The target is prefoldin subunit 1 from Bombyx.

Target sequence: MAKTVDLELKQAFVDLQVLMIETKKTIENIDHQLAVLGRMQMHTNLTQREIDVLPPGTKTYESMARMFVQSDLEHIKQNLRQKTNTLISRIDDLNNRKVCLNHTLNESESNIRDLIQQKRMKNENQPAAESNPIPSKK

Starting minibinder sequence: SDEEEELEELLDRAERALEELQKDGDEEKLLEAFKELLRAAFGEDDEMSEEEIEQYARALVELAASPDDIESVKALMEIMVALAAD

The predicted pose of the binder on its target:
Amino acid sequence: MAKTVDLELKQAFVDLQVLMIETKKTIENIDHQLAVLGRMQMHTNLTQREIDVLPPGTKTYESMARMFVQSDLEHIKQNLRQKTNTLISRIDDLNNRKVCLNHTLNESESNIRDLIQQKRMKNENQPAAESNPIPSKK
Amino acid sequence: SDEEEELEELLDRAERALEELQKDGDEEKLLEAFKELLRAAFGEDDEMSEEEIEQYARALVELAASPDDIESVKALMEIMVALAAD
Repeated sequence: MAKTVDLELKQAFVDLQVLMIETKKTIENIDHQLAVLGRMQMHTNLTQREIDVLPPGTKTYESMARMFVQSDLEHIKQNLRQKTNTLISRIDDLNNRKVCLNHTLNESESNIRDLIQQKRMKNENQPAAESNPIPSKK
Repeated sequence: SDEEEELEELLDRAERALEELQKDGDEEKLLEAFKELLRAAFGEDDEMSEEEIEQYARALVELAASPDDIESVKALMEIMVALAAD
């Protein structure tokens, strides 16, 4: 009796392991980006609070290319609002990407478990069976 | 069968090694246990060299170092045992 390993199952396992490793590295990178964005969001919120208490017509200056350039206070407020909205959108996109990555992993794991279950059912059902596959155990 | 007993012992060693990683950070036993599982699953196949086994085993140890990934690592261990038994 020869021990035979199904090539389809081996390839699916190798693909799943590669996917898990790549997904972990991608999520670690995403978490690093989220930490950076979180600090930027905190800084932007603090700056916005400081700007919001300034009297109208307060002269304000921005650092630009090693210079200080006088800027309109309302323009500064608008830029901070745009930066805040951009940060919120980027953070949301990154969190959604993590959710999608985890979904892809769960699907791949379920698929290989279904393949294993399929082969066990085939071994239990003799040639007279025209079986439908048994659903995943999830 | 004798193969099934060996695979269960292999799985038990890997699970104990996983606990030791969590307890005191000892990666060496887990690395060797993952290599044994990979050899059992793919050892009669030219698709995975000893260099690849080392690479994949080390990546699995890295996954196991994160508490968030332990259930995924356990799932891979069970799948390797199932492949080896087939």

All structures and binding changes here are computed predictions, not lab measurements.

## Trial 1: Position 63

The binder's L63, in helix 3, rests against the target's K24. What's your verdict on L to W at position 63: a help, a hindrance, or neither?

A hindrance to predicted binding. The model can no longer place the binder confidently, perhaps because tryptophan is too bulky here. The starting sequence remains the working design.

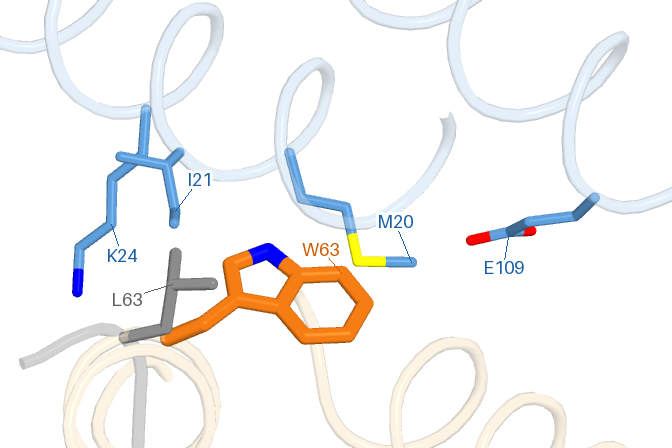
L to W at position 63 near target M20, I21 and K24, with the old side chain gray, the new one orange and target residues blue. Only one of the repeated predictions is pictured each time, with dashes for its possible hydrogen bonds; some don't hold up in repeat predictions, and the text doesn't count them.

## Trial 2: Positions 83 and 84

In helix 4, L83 touches target L9 and F13, while A84 has no steady partner. Is binding gained or reduced with L to F at position 83 and A to Q at position 84?

Reduced, the model predicts, and no reliable arrangement emerges. A rigid ring may fit this hydrophobic patch less well than leucine, though either mutation could be responsible.

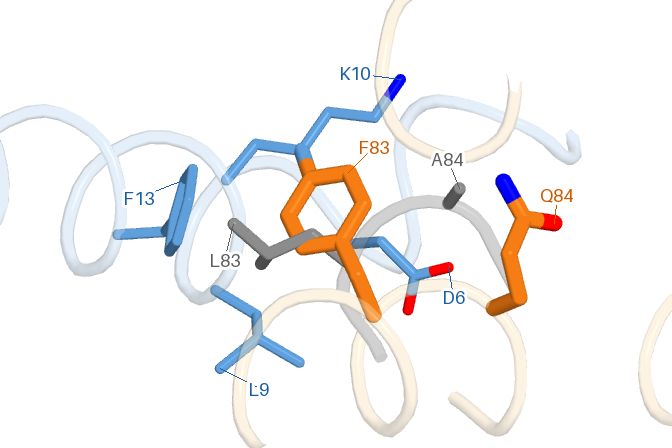
L to F at position 83 and A to Q at position 84, near target L9 and F13.

## Trial 3: Positions 45, 78 and 80

Loop residue D45 grazes target K10. In helix 4, E78 forms a salt bridge with target R113, and M80 meets target F13. True or false: D to T at position 45, E to L at position 78 and M to S at position 80 together strengthen binding?

False; predicted binding weakens, and the binder's placement becomes uncertain. Giving up both a charge pair and hydrophobic cover for F13 is a plausible cause.

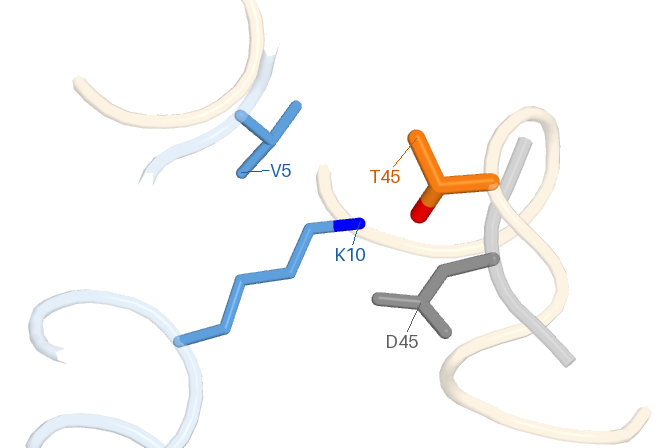
D to T at position 45, overlaid on the earlier pose beside target V5 and K10.

## Trial 4: Position 24

The binder's D24, in helix 1, makes no lasting contact with the target. Is D to T at position 24 an upgrade?

No, more of a predicted sidegrade. Threonine finds no partner either, which probably explains why. The working design keeps D24.

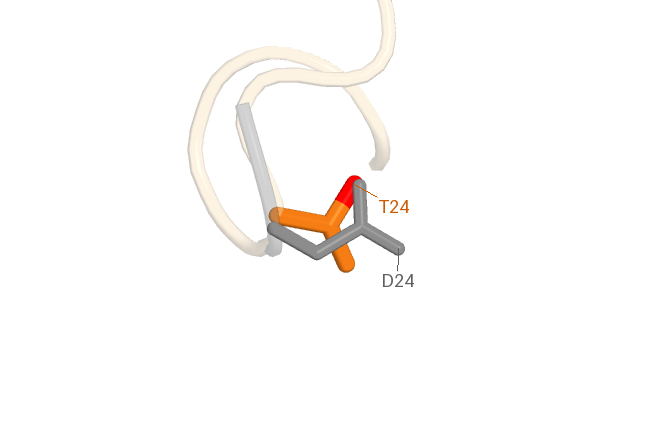
D to T at position 24, with no target residue close enough to draw.

## Trial 5: Positions 41, 56 and 60

A41, in helix 2, brushes target K10. In helix 3, Y56 and L60 lean on target Q17, with Y56 adding a backbone hydrogen bond. What happens with A to E at position 41, Y to H at position 56 and L to A at position 60?

Binding probably deteriorates, according to the model, which finds no convincing fit. The two smaller side chains may leave Q17 poorly supported.

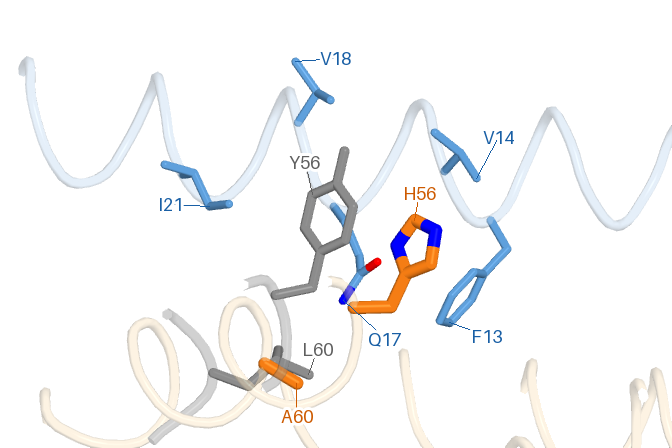
Y to H at position 56 and L to A at position 60, near target V14, Q17 and I21.

## Trial 6: Positions 56, 66 and 83

Y56 contacts target Q17, loop residue S66 skims target K24, and L83 meets target L9 and F13. Should we expect Y to F at position 56, S to Y at position 66 and L to Y at position 83 to leave binding intact, or change it?

Change it, for the worse, in a prediction too uncertain to show contacts. An aromatic ring at 83 is again a suspect, but its effect isn't isolated.

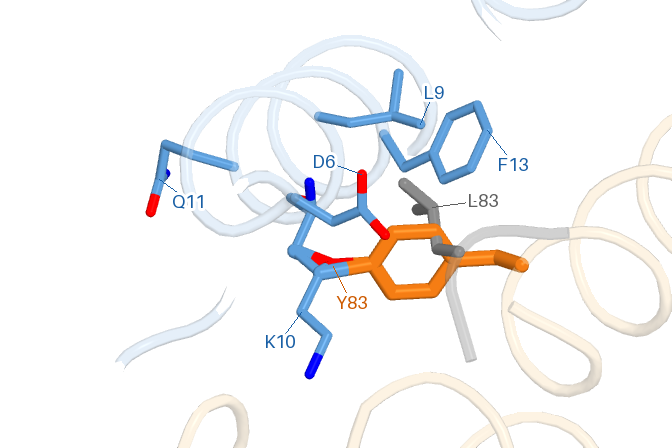
L to Y at position 83, near target L9, K10 and F13.

## Trial 7: Position 76

L76, in helix 4, nestles among target F13, L16 and M20. Is L to Y at position 76 a help, a hindrance, or neither?

A hindrance, says the model, and the binder loses its well-defined position. This greasy patch probably suits leucine better than a larger ring with a polar tip.

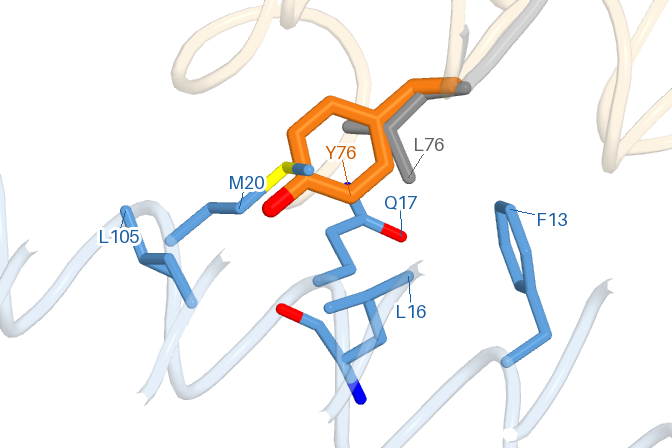
L to Y at position 76, overlaid on the earlier pose beside target F13, L16 and M20.

## Trial 8: Positions 40, 41 and 60

In helix 2, A40 has no steady target contact and A41 just reaches target K10. L60 lies against target Q17. Is binding gained or reduced with A to W at position 40, A to E at position 41 and L to Q at position 60?

Reduced, as computed. With no trustworthy structure, contacts can't explain the loss. The working design is still the starting sequence.

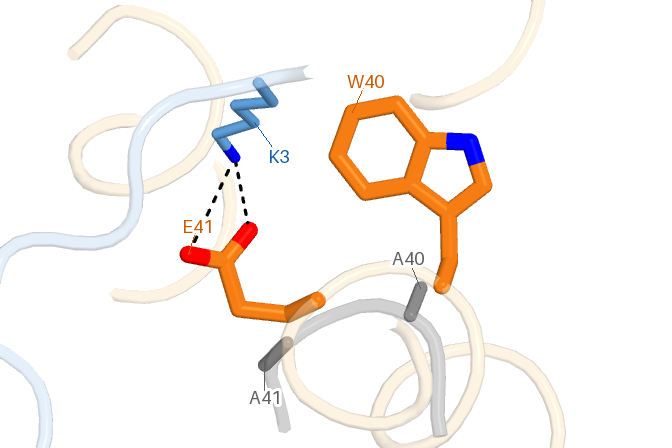
A to W at position 40 and A to E at position 41, with target K3.

## Trial 9: Position 86

D86, at the binder's tail, only brushes target D6, L9 and K119. True or false: D to M at position 86 strengthens binding?

True, predicted binding improves greatly, and M86 joins the working design. It settles against target L9, I116, K119 and R120. The binder's I79 also gains contact with target R113, and A82 a backbone hydrogen bond to target R120. Flexible, nonpolar methionine likely bridges the two target helices, covering hydrophobic side chains and the carbon stems of lysine and arginine as aspartate cannot.

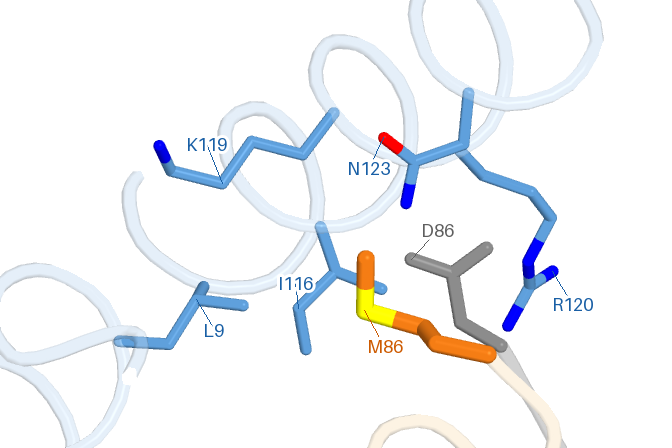
D to M at position 86 near target L9, I116, K119 and R120, with the old binder overlaid on the new pose.

## Trial 10: Position 79

I79, in helix 4, presses against target I112 and R113. Is I to K at position 79 an upgrade?

No, a large predicted downgrade, with no dependable docking. Lysine probably puts a positive charge beside R113 while spoiling the nonpolar fit with I112. I79 stays.

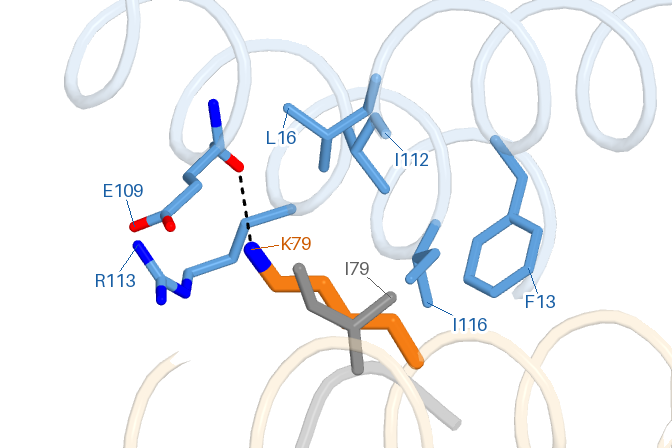
I to K at position 79, near target I112, R113 and I116.

## Trial 11: Positions 42, 47 and 52

F42, in helix 2, touches target K10 and F13. Loop residue E47 meets target V5 and has a backbone hydrogen bond to K10, while E52, in helix 3, forms a salt bridge with that lysine. What happens with F to I at position 42, E to I at position 47 and E to Q at position 52?

Binding probably improves, the model says, and all three enter the working design. I42 keeps the F13 contact and makes a backbone hydrogen bond to K10. I47 lies against target L7, K10 and V14, while Q52 has no steady partner.

The binder's D45 takes over the salt bridge, its M48 shifts from K10 to V14, and its Y56 moves from V14 to target V18, losing the hydrogen bond to Q17. Better hydrophobic packing by the loop may drive the gain, but no single mutation can claim it.

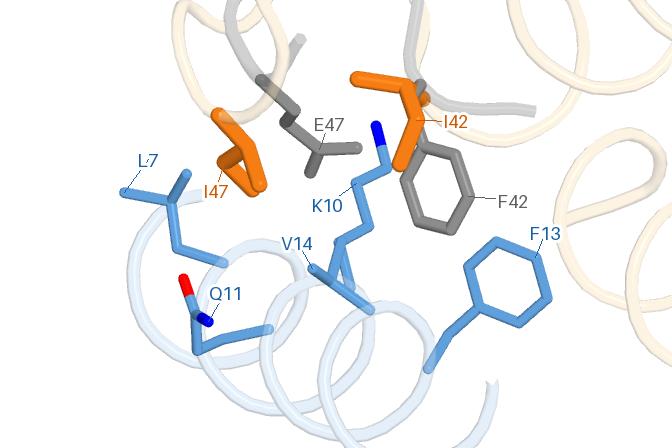
F to I at position 42 and E to I at position 47 near target L7, K10, F13 and V14, with the old binder overlaid on the new pose.

## Trial 12: Positions 41 and 60

A41 grazes target K10, and L60 now hardly reaches target Q17. Should we expect A to V at position 41 and L to N at position 60 to leave binding intact, or change it?

Change it, for the better, by prediction, so both are kept. V41 contacts target F13 as I42 lets go of it, and N60 hydrogen-bonds to Q17. L63 trades target I21 for M20, and I47 leaves target L7.

Both new residues plausibly match their partners: nonpolar against aromatic, amide against amide. Alanine at 60 couldn't make that bond and glutamine may be too long, though both came with other mutations, including E41.

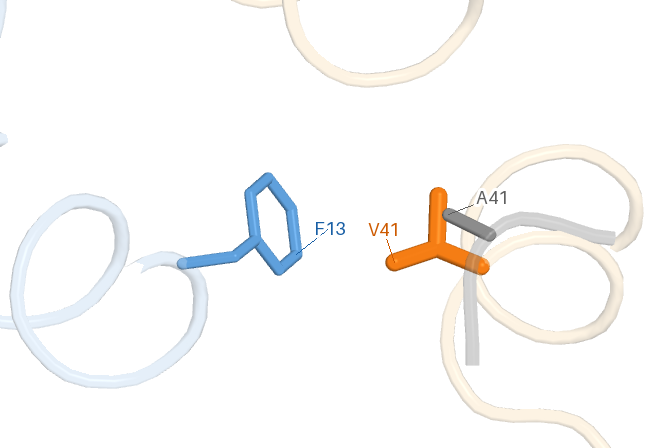
A to V at position 41, beside target F13.

## Trial 13: Positions 83 and 85

In helix 4, L83 now touches target L9, F13 and I116, while A85 has no regular partner. What's your verdict on L to E at position 83 with A to S at position 85?

A major hindrance to modelled binding. E83 keeps L9 and hydrogen-bonds to the backbone of target K10, but loses F13 and I116. S85 hydrogen-bonds to target R120. The new bonds apparently can't repay the cost of putting a charge into a hydrophobic cluster.

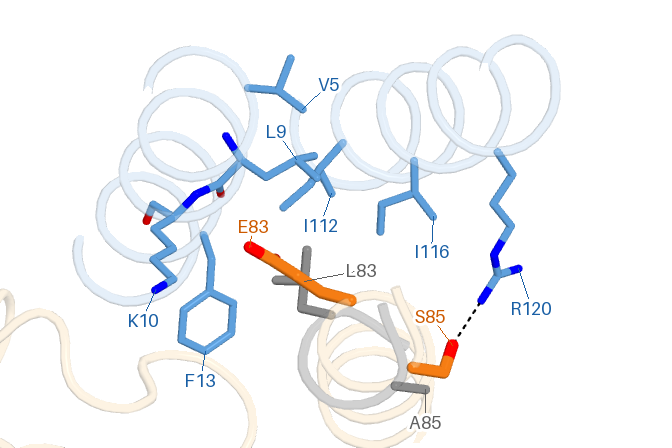
L to E at position 83 and A to S at position 85, near target L9, K10, F13 and R120.

## Trial 14: Positions 43, 76 and 78

Loop residue G43 skims target K10, L76 covers target F13, L16 and M20, and E78 pairs with target R113. Is binding gained or reduced with G to Y at position 43, L to Q at position 76 and E to L at position 78?

Reduced, the model predicts. Y43 merely brushes target K3, and L78 loses the salt bridge. Q76 keeps M20 but swaps F13 and L16 for hydrogen bonds to target Q17 and E109. Lost packing and lost charge pairing may both contribute.

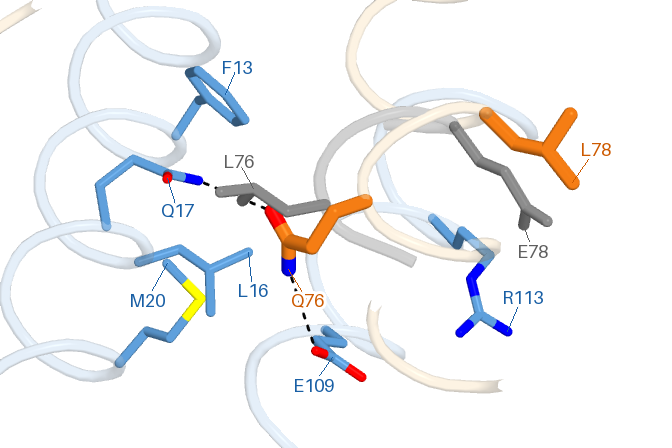
L to Q at position 76 and E to L at position 78, near target Q17, M20, E109 and R113.

## Trial 15: Positions 76 and 86

L76 still covers target F13, L16 and M20, and M86 rests on target L9, I116 and K119. True or false: L to N at position 76 with M to F at position 86 strengthens binding?

False; computed binding gets weaker. F86 retains methionine's partners and adds target R120. N76 gives up F13 and L16 and hydrogen-bonds to target Q17, which loses its bond to the binder's N60. Position 76 looks the likelier culprit, though the mutations aren't separated.

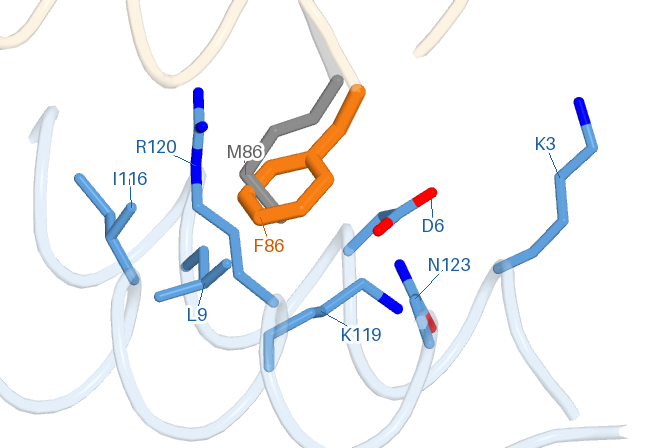
M to F at position 86, near target L9, I116, K119 and R120.

## Trial 16: Positions 3, 56 and 72

E3, in helix 1, has no steady target contact. Y56 spans target Q17, V18 and I21, while S72, in helix 4, touches target M20 and hydrogen-bonds to target K24. Is combining E to W at position 3, Y to M at position 56 and S to N at position 72 an upgrade?

No, a predicted downgrade. W3 reaches target K3, but M56 loses V18, and N72 drops the K24 bond and only grazes target M20 and L105. The added peripheral contact probably can't offset a looser fit elsewhere.

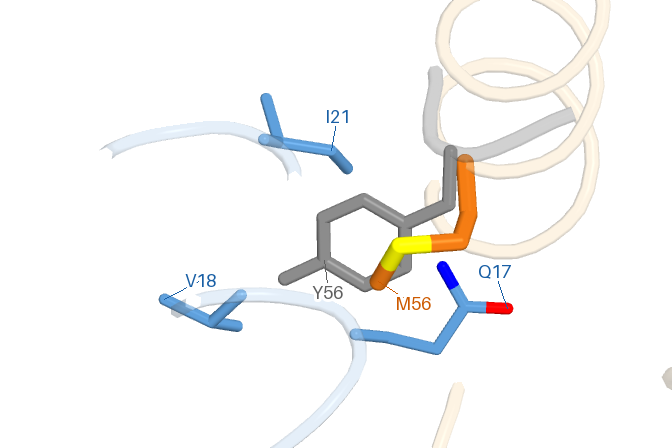
Y to M at position 56, near target Q17, V18 and I21.

## What this target wants

The best design carries the mutations from trials 9, 11 and 12, and is predicted to bind far better than the start.

Final sequence: SDEEEELEELLDRAERALEELQKDGDEEKLLEAFKELLRAVIGEDDIMSEEQIEQYARANVELAASPDDIESVKALMEIMVALAAM

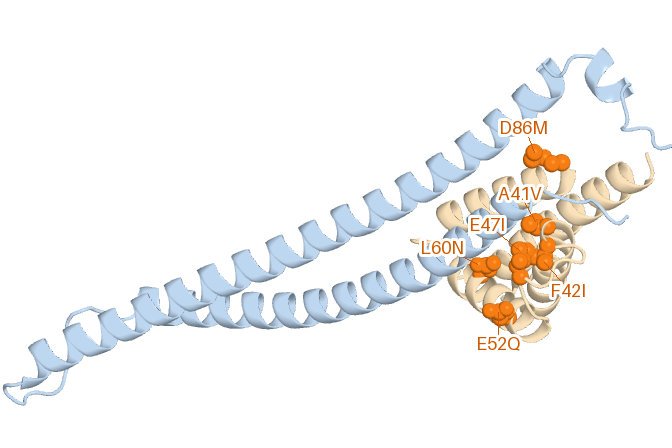
The final complex, with the target pale blue, the binder pale orange and side chains that differ from the start as orange spheres.

The predictions favor nonpolar, nonaromatic side chains along binder helix 4 and its tail. L76, I79, M80, L83 and M86 cover the target surface formed by L9, F13, L16, M20, I112 and I116. Single mutations give the clearest evidence, supporting leucine at 76, isoleucine at 79 and methionine at 86. The binder's V41, I47 and Y56 extend that cover over target F13, V14, V18 and I21, though their support comes from combined mutations.

Around this core, the favored design pairs polar groups: binder D45 with target K10, N60 with Q17, D69 and S72 with K24, and E78 with R113.

The predictions disfavor tryptophan at binder position 63, tyrosine at 76 and lysine at 79. Less directly, they argue against rings or a negative charge at 83, amides at 76, and replacing Y56 or E78. On this surface, a new hydrogen bond isn't expected to make up for lost packing in the hydrophobic core.